# Interface edits in a nanobody designed against a Myxococcales carrier domain

Target, a carrier domain-containing protein from a Myxococcales bacterium: MNELDKVALEALAARVAREPSALVPEQRLEEDLRLGSKGLFLLALEVGDALGRVMTFDALATIRTVGDFMALVRSAPTDDEAFQGEPVPSLVPSFVAASSG

Starting nanobody: QVQLVESGGGSVQAGGSLRLSCAASGKTFSIGVVGWFRQAPGKEREGVAALWTPLDVTYYADSVKGRFTVSLDNAKNTVYLQMNSLKPEDTALYYCAADESPGAISRRAELFDYWGQGTQVTVSA

In silico complex, binder last:
């Protein structure tokens, strides 16, 4: 399991209160793990920040399972690819996600 | 031709409240993110709050959490920043910024395609 998969799986496991080893690709995010749209959005934001990758709302709307989420993370472009390498001013905003959603 | 126009800035004593508005023209707020940023004299611009639509997901900088609230009025195509319990350190030029597409999920300033001109907030001791 590569580093990208590890980061994504650990973040998902933490958010659904499971051990990473208990997650299998076929589990349905909402029906089996009770991860709704808001939780999934927050997960994507957290994982994208950690990996320097950018997922989209449209792509997130198409996934249903743990395996789908892992595939989305693997295919997401890096920040450089998404922003076409434009130089960024020195400031990167820091936001704190609300834990209760 | 998207334009963002901030309003509602001004001077207030510490402990007071202000409500900033960001009205968009040329495009409606839709799937994407609207962010509020601020820059105090001699400091770097920092993110204050963000709202991801249509899920109504919000985030706040630690320095304003519990005091500031971001919201959207779709009918008026306007985003608000309600600022309560203001402190002198909140004094800054406040900008709204928006990402119109492709609905990217990120908190980075590089995402924001459109920026307003800013509205000044001054909080006196």
């Amino acid at each position: 399991m590569n580093e990208l998969d590890k980061v994504a799986l650990e973040a998902l496991a933490a958010r659904v209160a499971r051990e990473p080893s208990a997650l299998v690709p076929e589990q349905r995010l909402e029906e089996d793990l009770r991860l709704g749209s808001k939780g999934l959005f927050l997960l994507a934001l957290e994982v994208g920040d950690a990996l320097g990758r950018v997922m989209t709302f449209d792509a997130l709307a198409t996934i249903r399972t743990v395996g789908d989420f892992m595939a989305l993370v693997r295919s997401a472009p890096t920040d450089d690819e998404a922003f076409q390498g434009e130089p960024v001013p020195s400031l990167v905003p820091s936001f704190v996600a609300a834990s209760s959603g | 031709q998207v334009q963002l126009v901030e309003s509602g800035g001004g001077s207030v004593q510490a402990g007071g409240s202000l409500r900033l508005s960001c009205a968009a023209s040329g495009k409606t707020f839709s799937i994407g993110v609207v962010g509020w940023f601020r820059q105090a004299p001699g400091k770097e611009r920092e993110g204050v709050a963000a709202l991801w639509t249509p899920l109504d997901v919000t985030y706040y900088a630690d320095s304003v959490k519990g005091r500031f609230t971001v919201s959207l009025d779709n009918a008026k195509n306007t985003v608000y920043l309600q600022m309560n319990s203001l402190k002198p350190e909140d004094t800054a030029l406040y900008y709204c910024a928006a990402d119109e597409s492709p609905g990217a999920i990120s908190r980075r300033a590089e995402l924001f395609d459109y920026w307003g001109q800013g509205t000044q907030v001054t909080v006196s001791a």

The site centers on the target's hydrophobic helical residues Phe41, Ala44, Leu45, Phe57 and Leu60, with loop residues Met55 and Thr56. Binder Ile105, in the CDR3 loop, nestles among them, while CDR2 covers target Phe41, Leu45 and Phe57. CDR3 also reaches target Asp49, Asp79 and Phe83. Numbering is sequential along each chain, and all edits are to the binder. Every structure and binding effect described here is computed, not measured.

## Val57Ala, Ala109Pro and Glu110Arg

Predicted affinity rises with Val57Ala in CDR2 and Ala109Pro and Glu110Arg in CDR3. The charge reversal keeps the contact with target Phe83 and adds a salt bridge to Asp80, a plausible source of the gain. The smaller Ala57 retains target Phe41 but releases Lys38 and Leu42, and position 109 makes no lasting contact before or after. The pose also shifts. All three edits are carried forward.

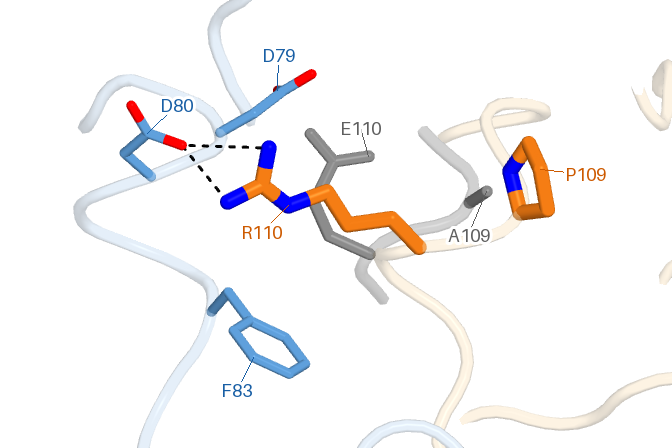
Glu110Arg and Ala109Pro near target Asp79, Asp80 and Phe83, with old side chains in gray laid onto the new pose, new ones in orange and target residues in blue. Throughout, dashed lines are the polar contacts of just the one model drawn; the discussion ignores those that don't recur across predictions.

## Tyr59Ser and Ile105Arg

With Tyr59Ser and Ile105Arg, predicted binding is much weaker than for the best design so far. Binder Tyr59 ordinarily rests on target Leu42 and Leu45, and Ile105 fills the hydrophobic center. The variant cannot be placed reliably, but removing a ring and bringing a charge into nonpolar surroundings could both be costly.

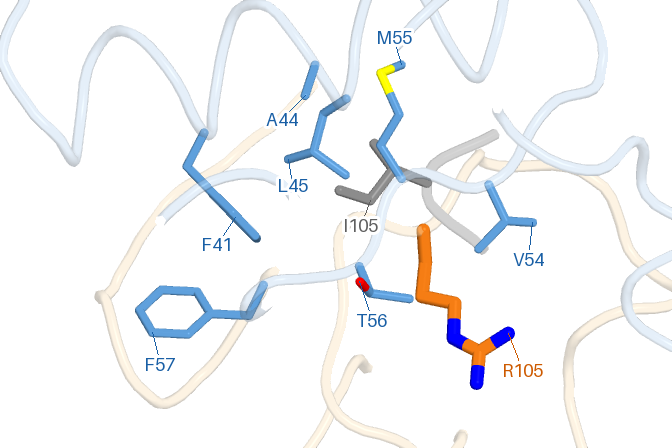
Ile105Arg among target Phe41, Ala44, Leu45, Met55 and Phe57.

## Arg107Leu, Arg108Ile and Arg110Val

The CDR3 combination Arg107Leu, Arg108Ile and Arg110Val is computed to be highly unfavorable. In the best design so far, Arg107 pairs with target Asp49, Arg108 with target Asp49 and Asp79, and Arg110 with target Asp80. Aliphatic side chains cannot form these salt bridges, which probably explains why no dependable complex emerges.

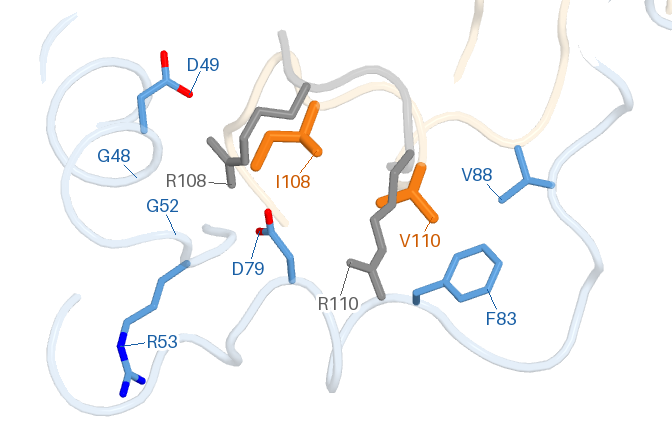
Arg108Ile and Arg110Val, laid onto the earlier pose, near target Asp49, Asp79 and Phe83.

## Tyr59Leu, Arg108Trp and Leu111Met

Predicted affinity falls sharply with Tyr59Leu, Arg108Trp and Leu111Met. Tryptophan cannot reproduce Arg108's salt bridges and may forfeit its hydrogen bonds to the backbone of target Gly48 and Arg53. The other edits alter side chains lying against target Leu42, Leu45 and Val54. The new pose is uncertain, and the effects cannot be separated.

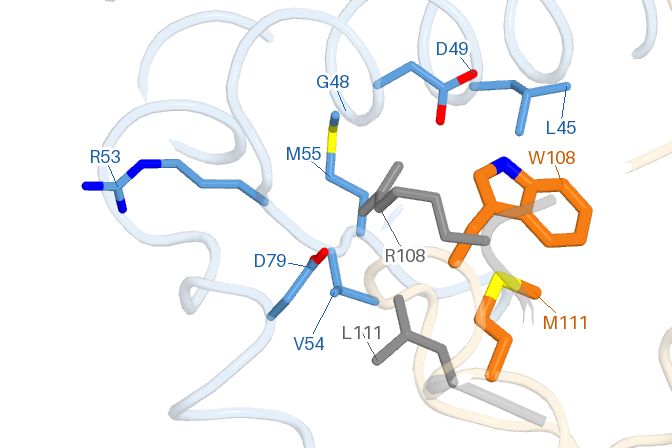
Arg108Trp and Leu111Met, laid onto the earlier pose, near target Gly48, Asp49, Val54 and Asp79.

## Ala57Tyr and Ile105Arg

Pairing Ala57Tyr with Ile105Arg greatly reduces predicted binding and leaves the pose unresolved. Tyrosine adds bulk where alanine meets target Phe41. Arginine again replaces the central isoleucine, making it the likelier culprit, although it is not tested alone.

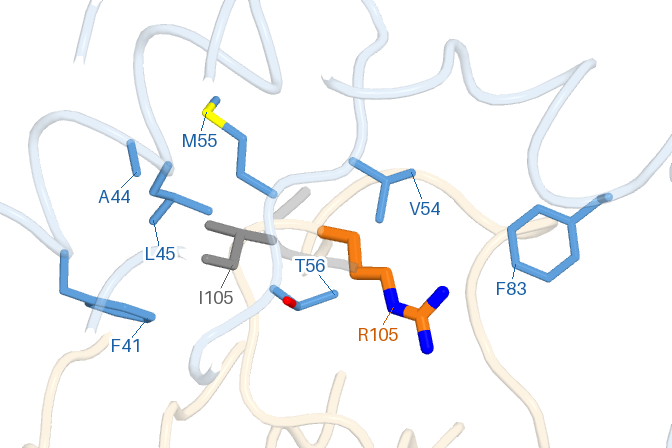
Ile105Arg beside target Phe41, Leu45, Val54 and Met55.

## Ile105Leu

The modelled interaction gets much weaker with Ile105Leu alone. Isoleucine contacts target Phe41, Ala44, Leu45, Met55, Thr56, Phe57 and Leu60, and its backbone hydrogen-bonds to that of Met55. Leucine has the same size but branches farther from the backbone, and gives no trustworthy pose. This pocket apparently selects for shape as well as hydrophobicity.

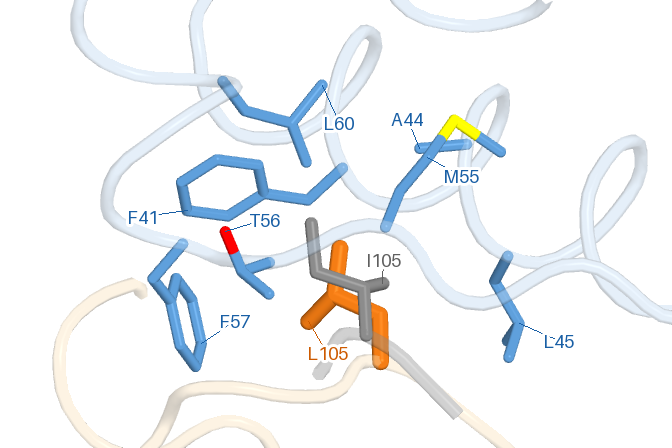
Ile105Leu among target Phe41, Ala44, Leu45, Met55, Phe57 and Leu60.

## Leu55Arg, Ser101Gly and Arg107Ser

Leu55Arg, Ser101Gly and Arg107Ser make predicted binding far weaker, with no well-defined complex. The first puts a charge where CDR2 meets target Ser37 and Phe57, and the last removes a side chain reaching target Leu45 and Asp49. Binder Ser101 has no stable contact, though glycine might loosen CDR3.

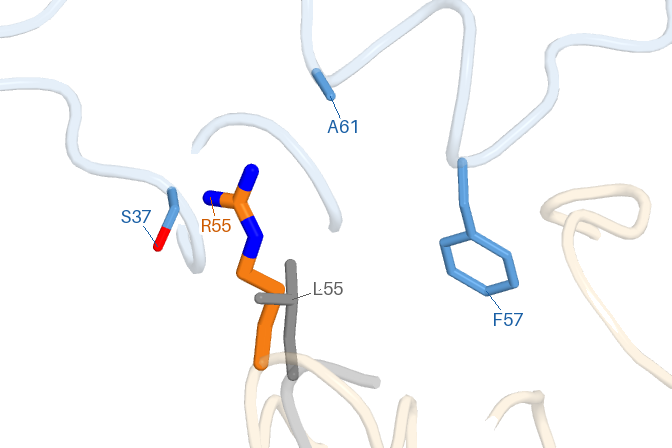
Leu55Arg near target Ser37, Phe57 and Ala61.

## Gly103Thr

Predicted binding is improved by Gly103Thr in CDR3. The backbone hydrogen bond to target Phe57 persists while the pose shifts, bringing the binder's framework residues Arg45, Tyr95 and Trp115 against target Leu91. In exchange, binder Leu55 leaves target Phe57, and binder Arg108 loses its bonds to target Gly48 and Asp49. Threonine gains no contact itself, so it may act by restricting the loop. The edit is kept.

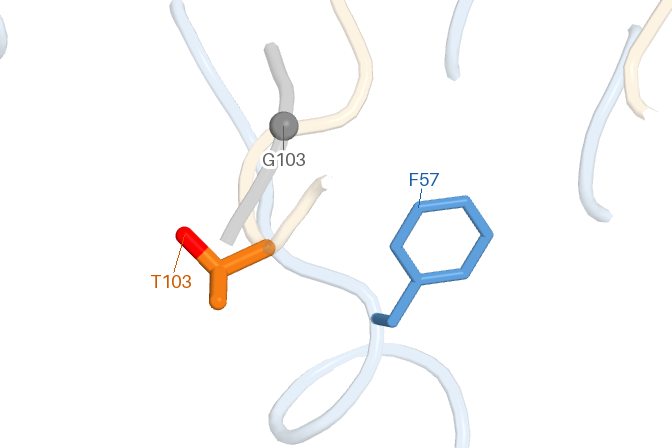
Gly103Thr beside target Phe57.

## Asp99Thr and Leu111Gly

Together, Asp99Thr and Leu111Gly are computed to be favorable. Position 99 has no persistent target contact, and position 111 only grazes target Phe83 with either residue. Binder Arg108, however, regains its salt bridge to target Asp49, suggesting an indirect adjustment of CDR3. Both edits join the best design so far.

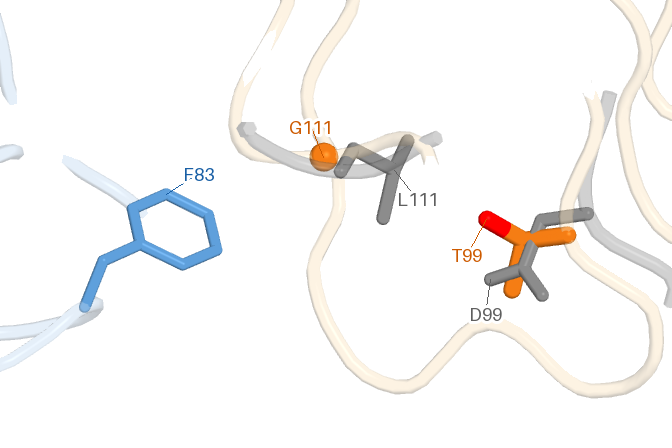
Leu111Gly and Asp99Thr, shown with target Phe83.

## Thr103Arg and Arg110Asn

Thr103Arg with Arg110Asn causes a large fall in predicted affinity, and the pose becomes unreliable. Binder Arg110 by now bridges target Asp79 and Asp80, lies against Phe83 and Val88, and hydrogen-bonds to the Glu86 backbone. A short, neutral asparagine is unlikely to replace all this. Arginine at 103 may also disturb the backbone pairing with target Phe57.

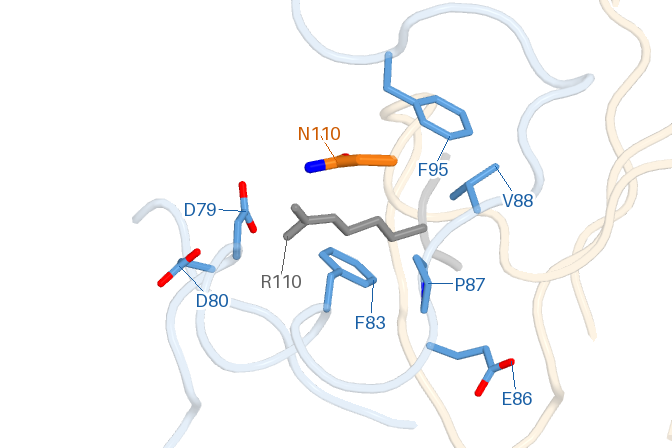
Arg110Asn near target Asp79, Asp80, Phe83, Glu86 and Val88.

## Ile105Ser, Pro109Thr and Arg110Trp

Predicted binding is severely reduced by Ile105Ser, Pro109Thr and Arg110Trp. No credible pose remains to inspect, but a small, polar serine would underfill the central pocket, and tryptophan cannot form salt bridges with target Asp79 and Asp80. The proline that now touches target Val88 is also lost.

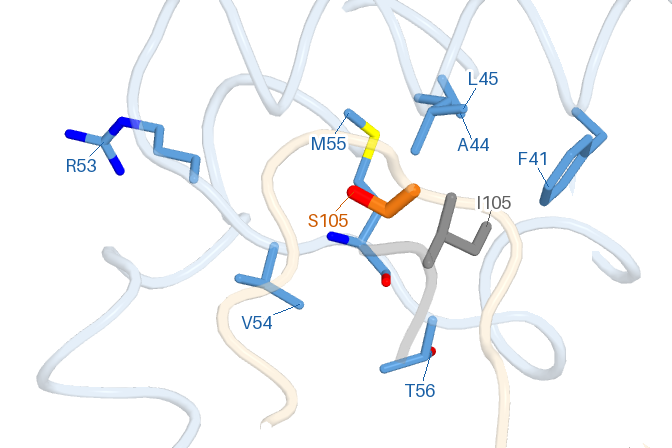
Ile105Ser, laid onto the earlier pose, among target Phe41, Ala44, Leu45 and Met55.

## Thr53Pro and Arg107Phe

The modelled interaction gets stronger with Thr53Pro and Arg107Phe. Phenylalanine stays against target Asp49 but lacks arginine's salt bridge and its contact with target Leu45. Binder Arg108 also loses its bridge to target Asp79. Position 53 makes no stable contact, yet its CDR2 neighbors gain some: Leu55 with target Phe57, and Tyr59 with target Leu45 and Glu46. Proline may help seat that loop, though neither edit is isolated. Both are carried forward.

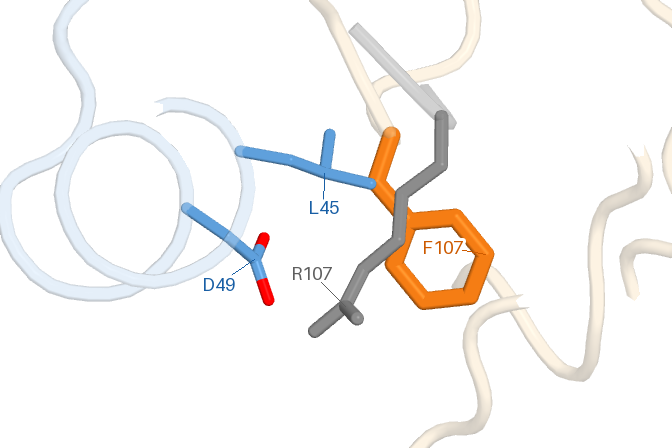
Arg107Phe beside target Leu45 and Asp49.

## Phe29Ser and Pro102Thr

Predicted affinity falls with Phe29Ser in CDR1 and Pro102Thr in CDR3. Proline sits against target Phe57, which threonine merely brushes. Position 29 has no regular target partner, but the packing rearranges: binder Trp52 trades target Leu45 for Phe57, and binder Val33 takes over from Leu55 on target Phe41 and Phe57. This arrangement is presumably a poorer fit.

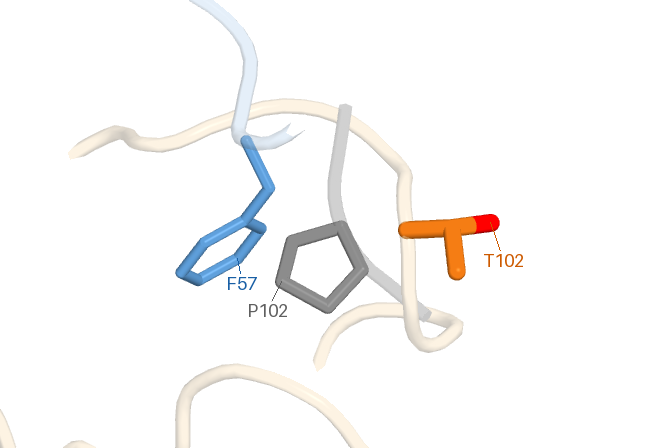
Pro102Thr beside target Phe57, with the old binder laid onto the new pose.

## Phe29Ser, Pro102Thr and Ala104Val

For Phe29Ser, Pro102Thr and Ala104Val together, predicted binding is weaker than for the best design so far. Valine, like alanine, only skims target Val54, Met55, Phe57 and Phe83. The loss of proline packing and the CDR2 rearrangement both recur, and the extra bulk does not make up for them.

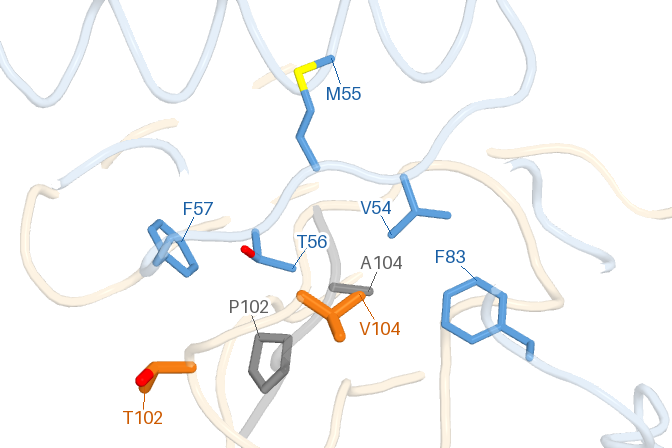
Ala104Val and Pro102Thr near target Val54, Met55, Phe57 and Phe83.

## Gly32Phe and Ala104Val

Gly32Phe with Ala104Val is computed to be strongly unfavorable. Valine gains firmer contact with target Val54 and Phe83, but binder Trp52 moves from target Leu45 to Phe57, and binder Leu55 leaves target Phe57 for Ser37 and Lys38. Position 32 does not engage the target with either residue, so the new ring in CDR1 may instead crowd neighboring loops.

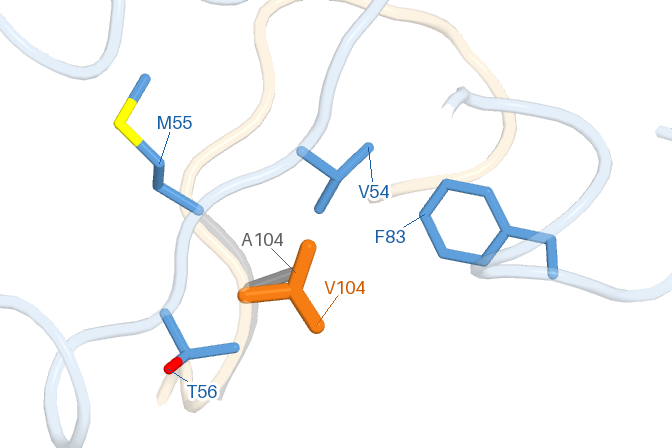
Ala104Val near target Val54, Met55, Thr56 and Phe83.

## Phe29Ser and Ala104Val

Combining Phe29Ser and Ala104Val reduces predicted binding. Valine reaches target Val54, but binder Trp52 again loses target Leu45, and binder Leu55 loses target Phe41. Every variant containing Phe29Ser shows this change, even with Pro102 intact, suggesting that Phe29 supports the binding loops from within.

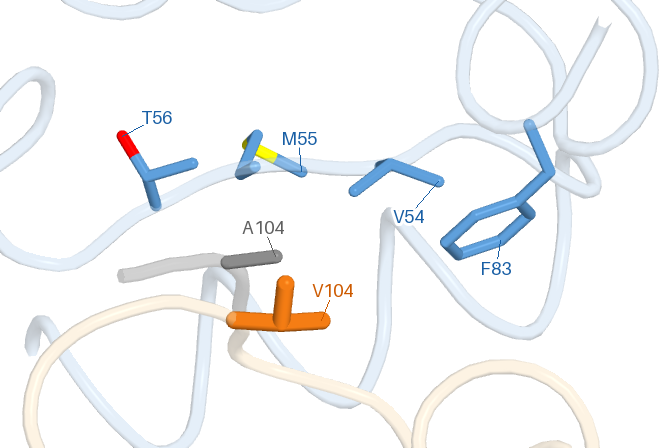
Ala104Val beside target Val54, Met55, Thr56 and Phe83.

## Ala104Val, Phe107Met and Arg108Pro

Predicted affinity falls steeply with Ala104Val, Phe107Met and Arg108Pro. Methionine loses phenylalanine's contact with target Asp49, and proline loses arginine's salt bridge and hydrogen bond to the same residue. Valine meets target Val54, proline meets target Phe83, and binder Tyr59 gains a hydrogen bond to target Asp49, but these apparently do not compensate. Proline may also distort CDR3.

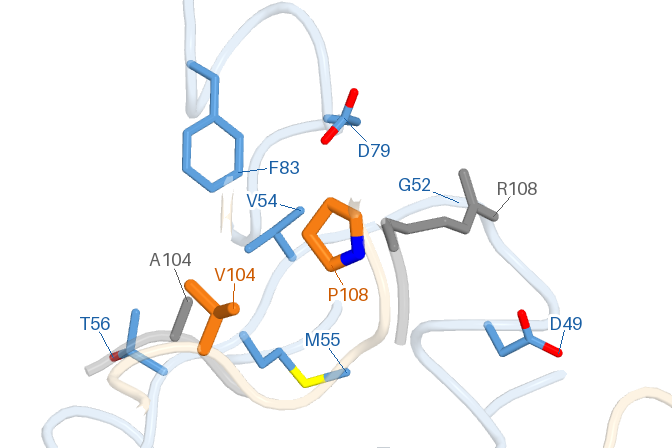
Ala104Val and Arg108Pro near target Asp49, Val54, Asp79 and Phe83.

## Val33Ala and Pro102Thr

With Val33Ala and Pro102Thr, the modelled interaction gets weaker. Position 33 makes no lasting contact either way, while threonine again loosens the packing against target Phe57, a likely contributor. Elsewhere, target Asp79 switches its salt bridge from binder Arg110 to Arg108, and binder Tyr95 leaves target Leu91.

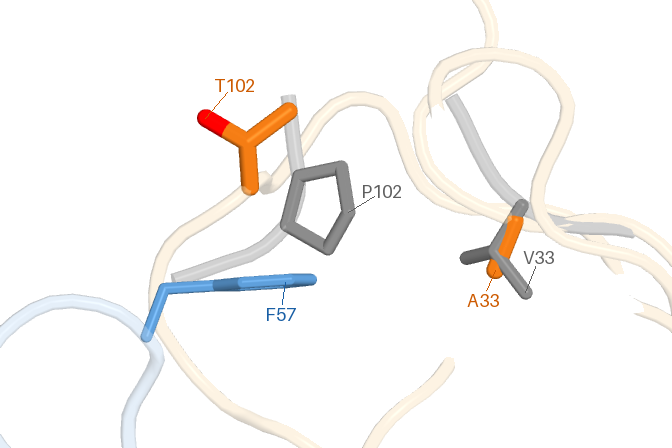
Pro102Thr and Val33Ala near target Phe57, with the old binder laid onto the new pose.

## The final design and what the target favors

The best design overall carries Thr53Pro, Val57Ala, Asp99Thr, Gly103Thr, Arg107Phe, Ala109Pro, Glu110Arg and Leu111Gly. Its predicted binding is much stronger than that of the starting design, and its interface is modelled with confidence.

Final sequence: QVQLVESGGGSVQAGGSLRLSCAASGKTFSIGVVGWFRQAPGKEREGVAALWPPLDATYYADSVKGRFTVSLDNAKNTVYLQMNSLKPEDTALYYCAATESPTAISFRPRGFDYWGQGTQVTVSA

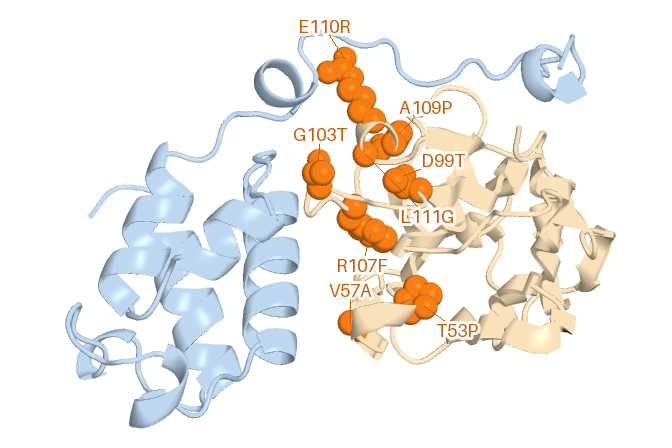
The final complex, with the target in pale blue, the binder in pale orange and side chains that differ from the start as orange spheres.

The predictions favor isoleucine at binder position 105, in the pocket around target Phe41, Leu45 and Phe57, with the CDR3 backbone hydrogen-bonded to target Met55 and Phe57. Nonpolar and aromatic binder residues Trp52, Leu55, Ala57, Tyr59 and Pro102 surround this center, and the framework meets target Pro89, Leu91 and Pro93. Threonine is preferred to glycine at binder position 103.

The target's acidic residues appear to favor arginine at binder positions 108 and 110, facing target Asp49 and the Asp79–Asp80 pair, respectively. Position 107 can do without its charge, at least as phenylalanine alongside Pro53.

The predictions argue most directly against replacing Ile105, even with leucine. Evidence from combined edits also discourages removing Arg108, Arg110 or Pro102, or disturbing CDR1 at Phe29 or Gly32. No variant with valine at 104 improves predicted binding, so added contact there seems worth less than preserving the hydrophobic center and its flanking salt bridges.